Scientist: The target is a DUF4397 domain-containing protein from Chlorobiales, possibly just one domain of it: MTRLFLYQTIVFSLLGLSWAACGNGLEPDFRAESANARGRFRGTITFRNWPPPVPDSLQPDSLRELLFVVYRTPPSAALFLDPNNLADTIFLRRAFYRPTFQIDREIAAGTYQYVAVAQQFRGFVLDPNNWRPVGVFGGSPSNPTGAPMVIQPNQITTNVDIDVDFWRPLPFPR

The starting binder is a nanobody, numbered sequentially along its chain: DVQLVESGGGLVQPGGSLRLSCAASESYLLKQPMAWYRQGPGEQRELVAVIDSNGKSNYADSVKGRFTISRDNAKNMVYLLMSNLRPEDTAVYYCNRFLQPPWGQGTQVTVSS

The two are predicted to dock like this:
Amino acid sequence: MTRLFLYQTIVFSLLGLSWAACGNGLEPDFRAESANARGRFRGTITFRNWPPPVPDSLQPDSLRELLFVVYRTPPSAALFLDPNNLADTIFLRRAFYRPTFQIDREIAAGTYQYVAVAQQFRGFVLDPNNWRPVGVFGGSPSNPTGAPMVIQPNQITTNVDIDVDFWRPLPFPR
Amino acid sequence: DVQLVESGGGLVQPGGSLRLSCAASESYLLKQPMAWYRQGPGEQRELVAVIDSNGKSNYADSVKGRFTISRDNAKNMVYLLMSNLRPEDTAVYYCNRFLQPPWGQGTQVTVSS
């Protein structure tokens, strides 16, 4: 052990073992590398038919918050606010009343089945009934889940484009 | 690189109080809805409290009346004041922008005699 003893050492020889070999299950390197394989995505959100700008005290039920979301698995309406399925979010207040908003984000590699923009159109931010999808990547009324976004390690996925129309909200998946 | 660091956890007896703190590295982070979540042993993470961009707050039913979320923009801080703590409040508590993953290390709260 010497070397593994020294490393046991080298265990250890192999470190040996290859190094990552044994995974004690607790080794940070193993977890960090596999969990942290990352890529990047880019796209444009295009907005149509913005609700009229009104003070919150006069018409709080038109546009309260706007949220870009990335889910691994399509959520039902009841699970829209469940953080355990969310992979990424952006609150889009900076996009209010602009024609477009650019997305450029890093994310773990993988397949994301639901990528959308949701509007809080009434009430308080915590209640899922106060939210509705207003644009879905690859989505339509006949396909409210849209298309998957596939992220490869160390690559950039482009054309993640979402058309938002505040007059034509979509149902949540399912 | 977003920096939201939770602190203020610890061991406390039932009926006791703690104030959790969440320090934001940049002031713009607090210009959106902020939330506290918790995860007990073997459980899924659950929402505890949320404060919206206008300072209105709401709570999970299990903590309503006992917990208070607040924000101090001058100090770039979000707080969770926990009163009348119960053993079922034992969990790791996380602060983040509402619905934002991933989660940090959190701060452990243990309520035990």

Where does it sit?

Colleague: On a largely hydrophobic surface. The nanobody's CDR1 lies against target strand residues E65 and F91, and CDR2 against loop residues F124 and L126. CDR3 reaches target L81, L86 through T89, F91, V125 and L126, while the framework meets helical P83 and N84. All structures here are computed, and every change in binding is a model's estimate rather than a measurement. Each mutant is compared with the reference, the best design so far.

Scientist: What does N54E/F98W do to the starting design?

Colleague: It is expected to reduce affinity. Nanobody position 54, in CDR2, has no stable contact either way. In CDR3, W98 keeps phenylalanine's contacts with target L81, F91, V125 and L126 and adds W131, but nanobody V50 loses target F124. The larger ring may disturb nearby packing, though the two mutations can't be separated.

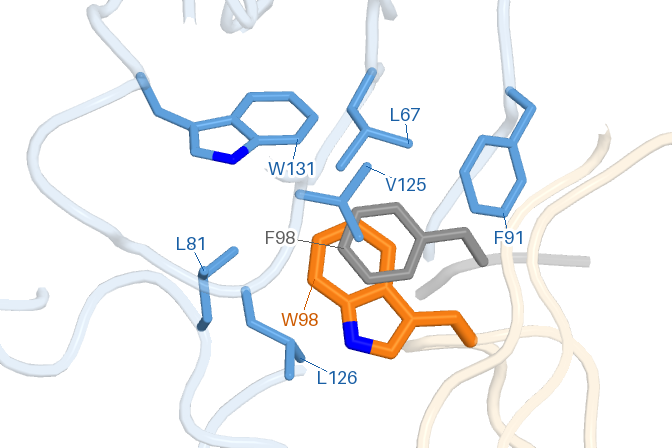
F98W near target L81, F91, V125, L126 and W131, with the old side chain gray, the new one orange and target residues blue. These views use one predicted model apiece and draw its polar contacts as dashes; a bond that most other predictions lack is treated as absent in the text.

Scientist: What about V50T/S57L, in CDR2?

Colleague: That comes out behind in the prediction. Nanobody V50 rests on target F124 and L126, whereas threonine keeps only L126, and L57 loses serine's faint touch on F124. A hydroxyl may suit this greasy patch less than valine's methyl does.

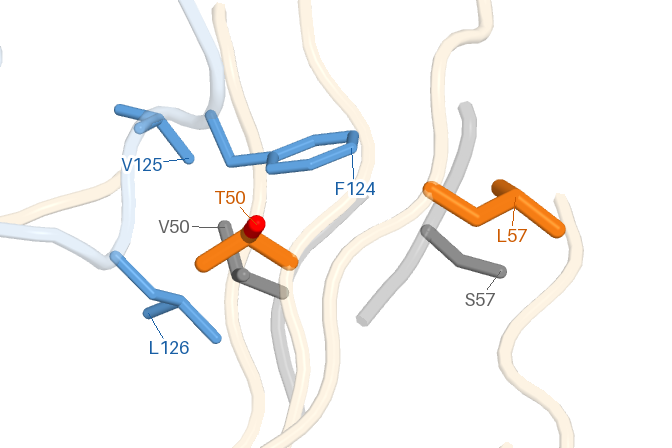
V50T/S57L beside target F124, V125 and L126.

Scientist: And Q32F/N58E?

Colleague: It is expected to enhance affinity greatly, and becomes the reference. In CDR1, F32 keeps glutamine's contact with target F91 and adds R93, which also gains a hydrogen bond with the nanobody's K31 backbone. In CDR2, E58 lies against target F124 and L126, as asparagine did. An aromatic ring suits both a phenylalanine and an arginine neighbor, so F32 is a plausible contributor, but it isn't isolated. The gain comes despite lost hydrogen bonds from nanobody S53 and the Q100 side chain.

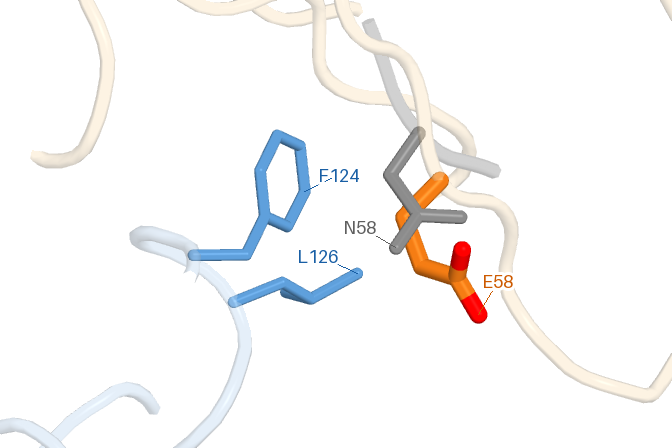
N58E with target F124 and L126.

Scientist: How does P33R fare on that reference?

Colleague: It falls far behind in the prediction. The CDR1 proline sits against target E65 and V125. Arginine keeps V125 and forms a salt bridge with E65, but nanobody F32 loses target F91 and R93, and the K31 backbone bond goes. Proline's rigidity may hold the loop in position, which a salt bridge apparently can't make up for.

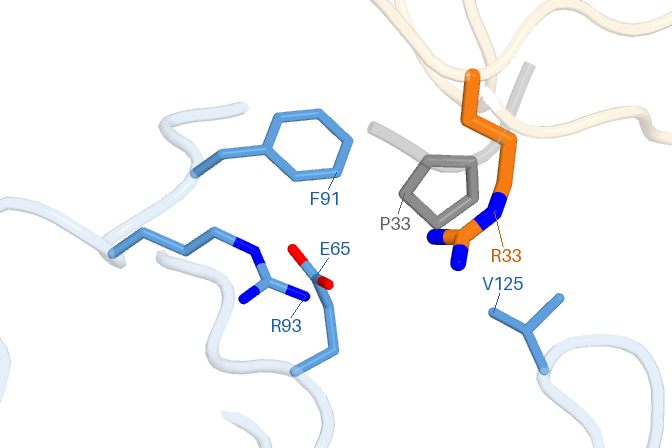
P33R among target E65, F91, R93 and V125.

Scientist: What happens with S57W?

Colleague: Predicted affinity is essentially unchanged, so the reference keeps serine. That CDR2 residue has no lasting target contact, and even tryptophan only grazes target F124. The position seems too peripheral for bulk to help.

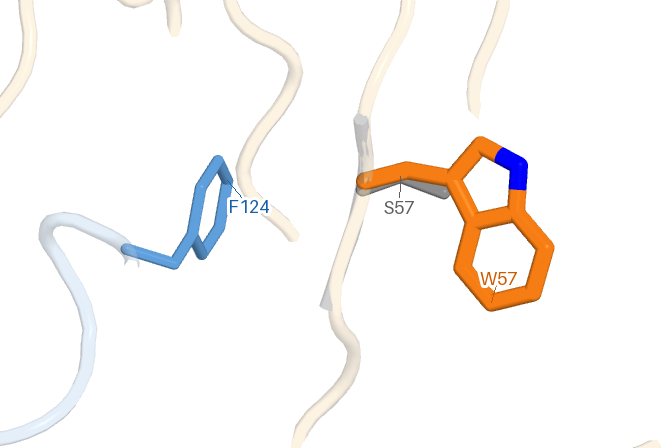
S57W near target F124.

Scientist: And F98I?

Colleague: The prediction puts it behind. Nanobody F98 touches target L81 and V125, while isoleucine retains only V125. Hydrophobicity alone seems insufficient, perhaps because the shorter, branched side chain can't span the same space.

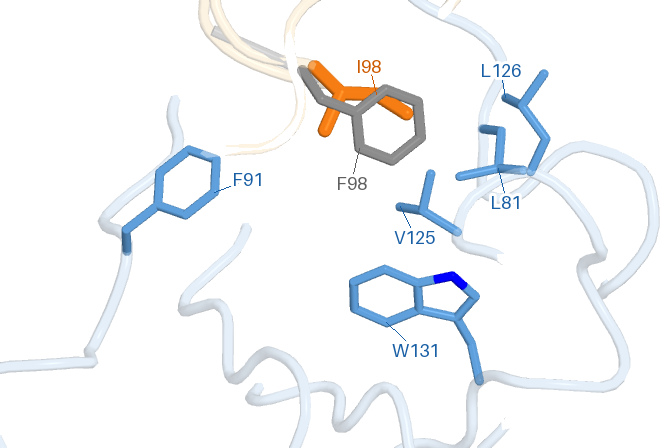
F98I with target L81, F91, V125, L126 and W131.

Scientist: What does F32N/V50L give?

Colleague: A large expected drop in affinity. Nanobody N32 still meets target F91 but loses R93, and the K31 backbone bond to R93 disappears. L50 touches target V125 and L126, as valine does in this reference. The visible damage is in CDR1, though leucine could also contribute.

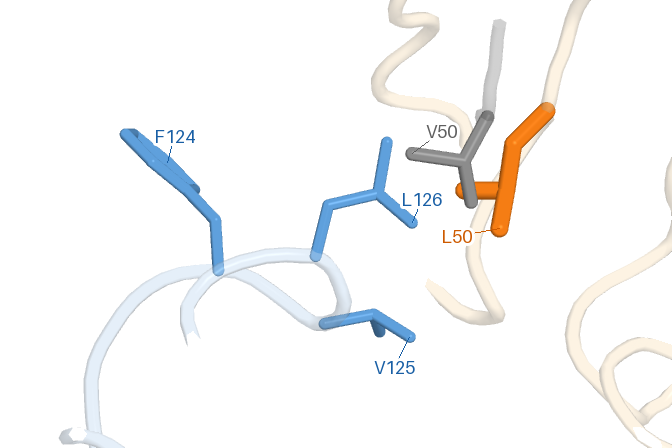
V50L beside target F124, V125 and L126.

Scientist: How about P33S/L99S?

Colleague: It comes out far behind, and the prediction finds no reliable binding arrangement, so the new contacts are unknown. In the reference, nanobody P33 meets target E65 and V125, and L99 in CDR3 nestles against target L81 and L86. The serines remove a loop constraint and a hydrophobic contact together, and either could matter.

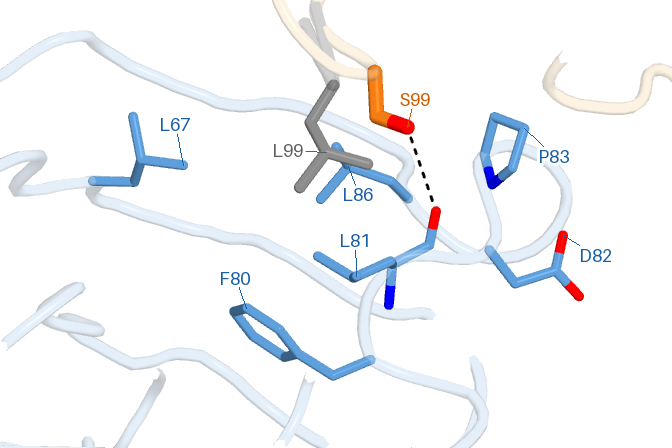
L99S with target L67, F80, L81, P83 and L86.

Scientist: What about F98Y?

Colleague: It is expected to reduce affinity sharply. Nanobody Y98 keeps target V125 but trades L81 for L126. The backbone bonds from nanobody K31 to target R93 and from L99 to target T89 also vanish. The added hydroxyl may fit poorly among nonpolar neighbors and shift the loops.

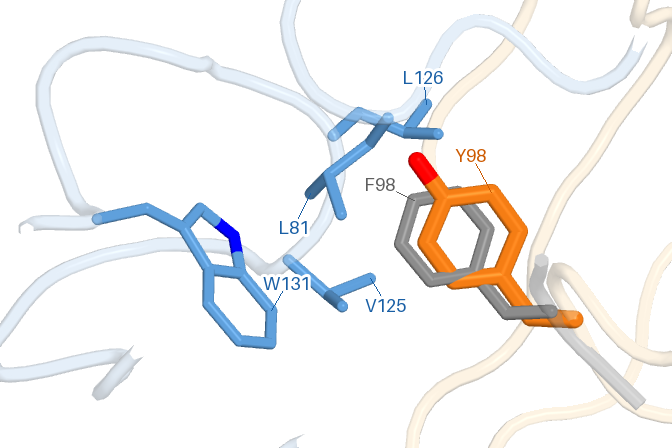
F98Y among target L81, V125, L126 and W131.

Scientist: And S53T/P101L?

Colleague: This pair comes out ahead in the prediction and is carried forward. In CDR2, T53 only brushes target R93, as serine did. In CDR3, L101 touches target A87, where proline also reached L86 and D88. Nanobody Q100 gains target F91, but both it and L99 lose hydrogen bonds to target T89. These contacts don't explain the improvement.

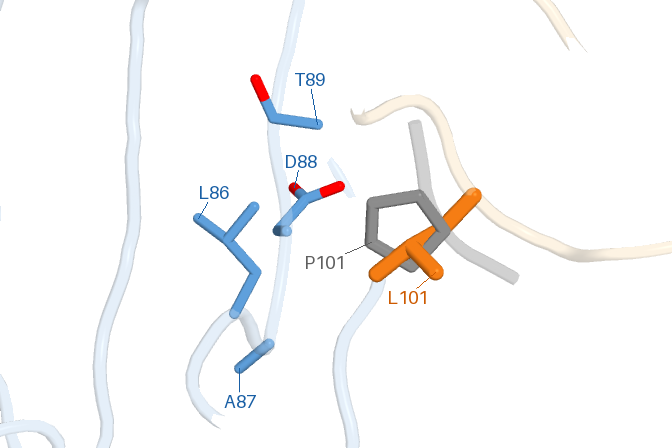
P101L beside target L86, A87, D88 and T89.

Scientist: What does P33R do in this new background?

Colleague: It lands far behind in the prediction again, this time without a trustworthy pose. Nanobody P33 here contacts target E65, F91 and V125. Arginine's contacts can't be read, but the result fits a preference for a compact, rigid residue.

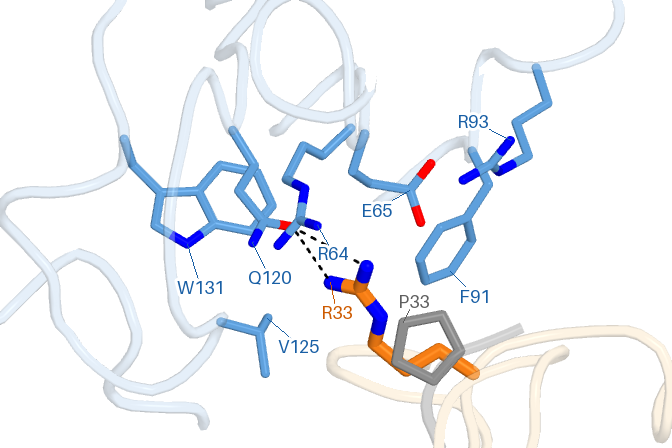
P33R with target R64, E65, F91, R93, V125 and W131.

Scientist: What about F32T/R97Y?

Colleague: Expected affinity falls steeply, and the nanobody shifts on the target. Its T32 hardly reaches target F91 and loses R93, while Y97 in CDR3 gives up arginine's light touch on F91. The K31 backbone bond goes, as do framework contacts with target P83 and N84. A new hydrogen bond from nanobody T53 to target E65 doesn't compensate.

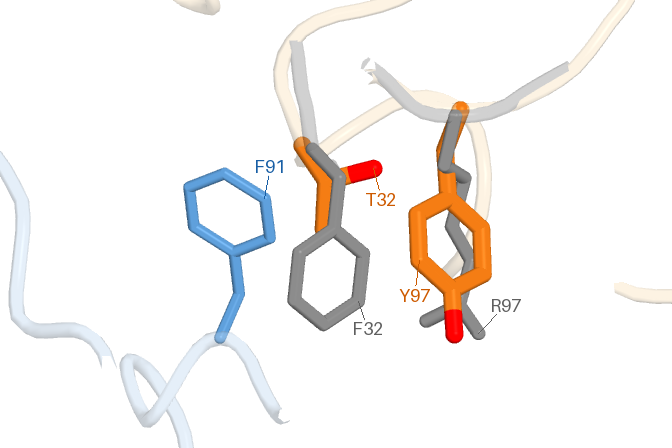
F32T/R97Y near target F91, with the old binder laid onto the new pose.

Scientist: And F32D/K56F?

Colleague: That comes out far behind in the prediction. Nanobody D32 keeps target F91 but loses R93 despite their opposite charges, and the K31 backbone bond is lost too. In CDR2, F56 lies on target F124, as lysine did. The pattern suggests R93 is better met by a broad ring, although K56F may share the cost.

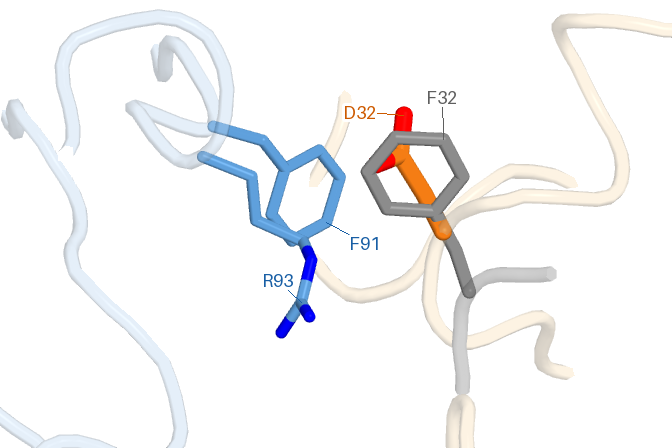
F32D beside target F91 and R93.

Scientist: How does P33N/L99F do?

Colleague: It is expected to reduce affinity. Nanobody F99 extends leucine's contacts with target L81 and L86 to L67, F80, F91 and W131, and its backbone bonds to T89. However, N33 keeps only target V125, nanobody F32 loses target F91 and R93, and the K31 bond breaks. The CDR1 losses may outweigh the fuller packing, leaving the merit of L99F alone unknown.

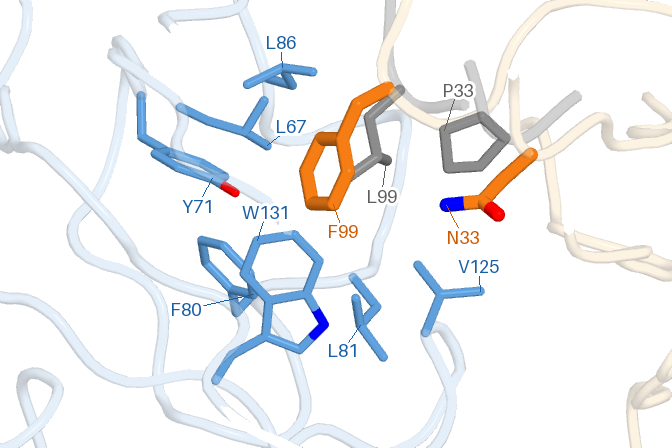
P33N/L99F with target L67, F80, L81, L86, V125 and W131.

Scientist: What happens with Q100G?

Colleague: It is expected to enhance affinity, and becomes the reference. Glycine gives up most of glutamine's contact with target F91, but its CDR3 neighbors gain. Nanobody R97 settles on F91, and L99 reaches target L67 and recovers its backbone bond to T89. Removing the side chain probably gives the loop room or flexibility to seat better.

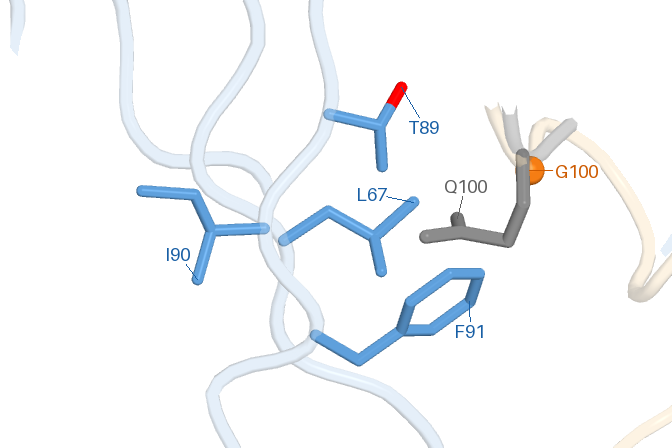
Q100G near target L67, T89, I90 and F91.

Scientist: And V50M?

Colleague: The prediction places it far behind. Nanobody V50 contacts target F124 and L126, while methionine keeps L126 and exchanges F124 for V125. That modest change doesn't fully explain the drop, but with the threonine and leucine mutants it suggests a preference for something small and nonpolar.

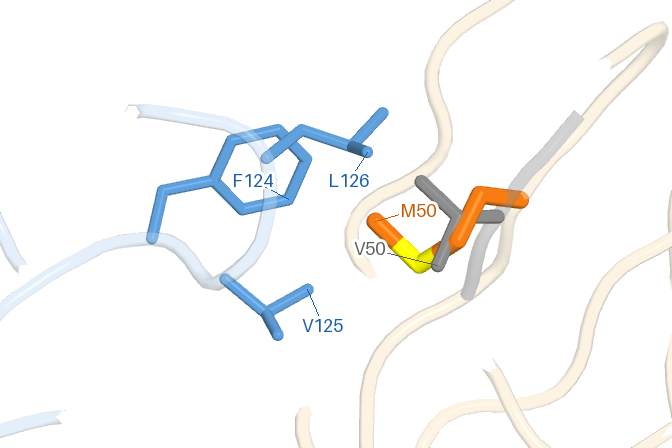
V50M with target F124, V125 and L126.

Scientist: What about K31W/P33D?

Colleague: It comes out behind in the prediction. In CDR1, W31 only skims target R93, and the backbone hydrogen bond is gone. Nanobody D33 keeps target V125 but loses E65, whose negative charge may repel it. Neither mutation is isolated.

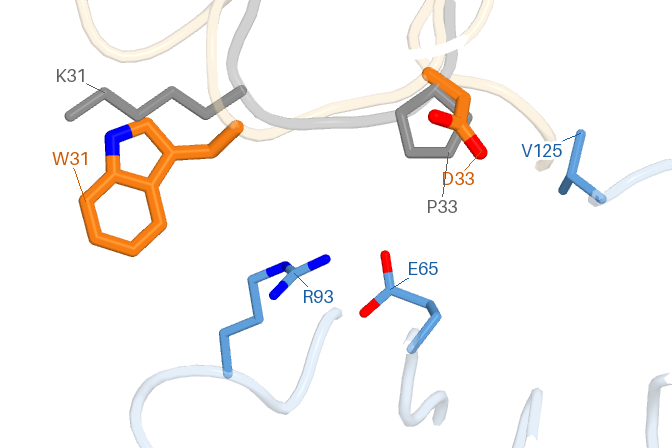
K31W/P33D near target E65, R93 and V125.

Scientist: Which design is best overall?

Colleague: The one carrying Q32F/S53T/N58E/Q100G/P101L. It comes out far ahead of the start, with a confidently predicted interface: DVQLVESGGGLVQPGGSLRLSCAASESYLLKFPMAWYRQGPGEQRELVAVIDTNGKSEYADSVKGRFTISRDNAKNMVYLLMSNLRPEDTAVYYCNRFLGLPWGQGTQVTVSS

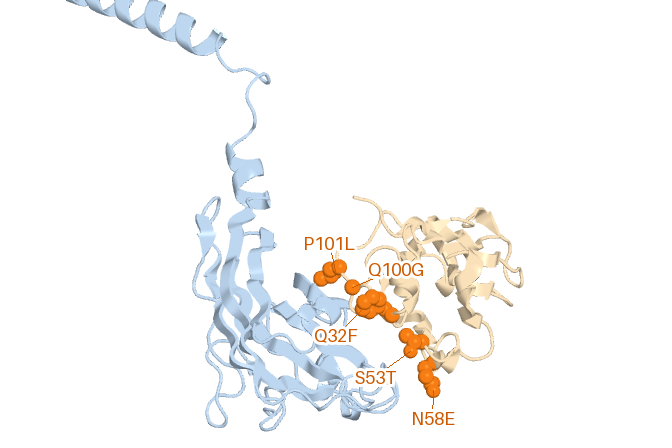
The final complex, with the target pale blue, the binder pale orange and side chains that differ from the start as orange spheres.

Scientist: So what does this target want from a binder?

Colleague: The predictions favor closely fitted hydrophobic packing supported by backbone hydrogen bonds. In CDR1, they favor F32 against target F91 and R93, with P33 beside it and the K31 backbone bonded to R93. Every mutant replacing F32 or P33 falls behind, although only P33R appears alone.

In CDR2, they favor compact V50 against target F124 and L126. In CDR3, they favor phenylalanine specifically at 98, against target L81, V125 and L126. Beside it belong a hydrophobic residue at 99, facing target L67, L81 and L86, and glycine at 100. The framework adds contacts with target P83, N84 and L126. Nanobody T53, E58 and L101 belong to favorable pairs, but their individual value is unresolved.

The predictions argue against small polar residues at nanobody position 32, longer or polar ones at 50, and a hydroxyl on the ring at 98. Bulk at 57 brings no predicted benefit, and neither does a salt bridge or extra packing that comes at the expense of CDR1's hold on target F91 and R93.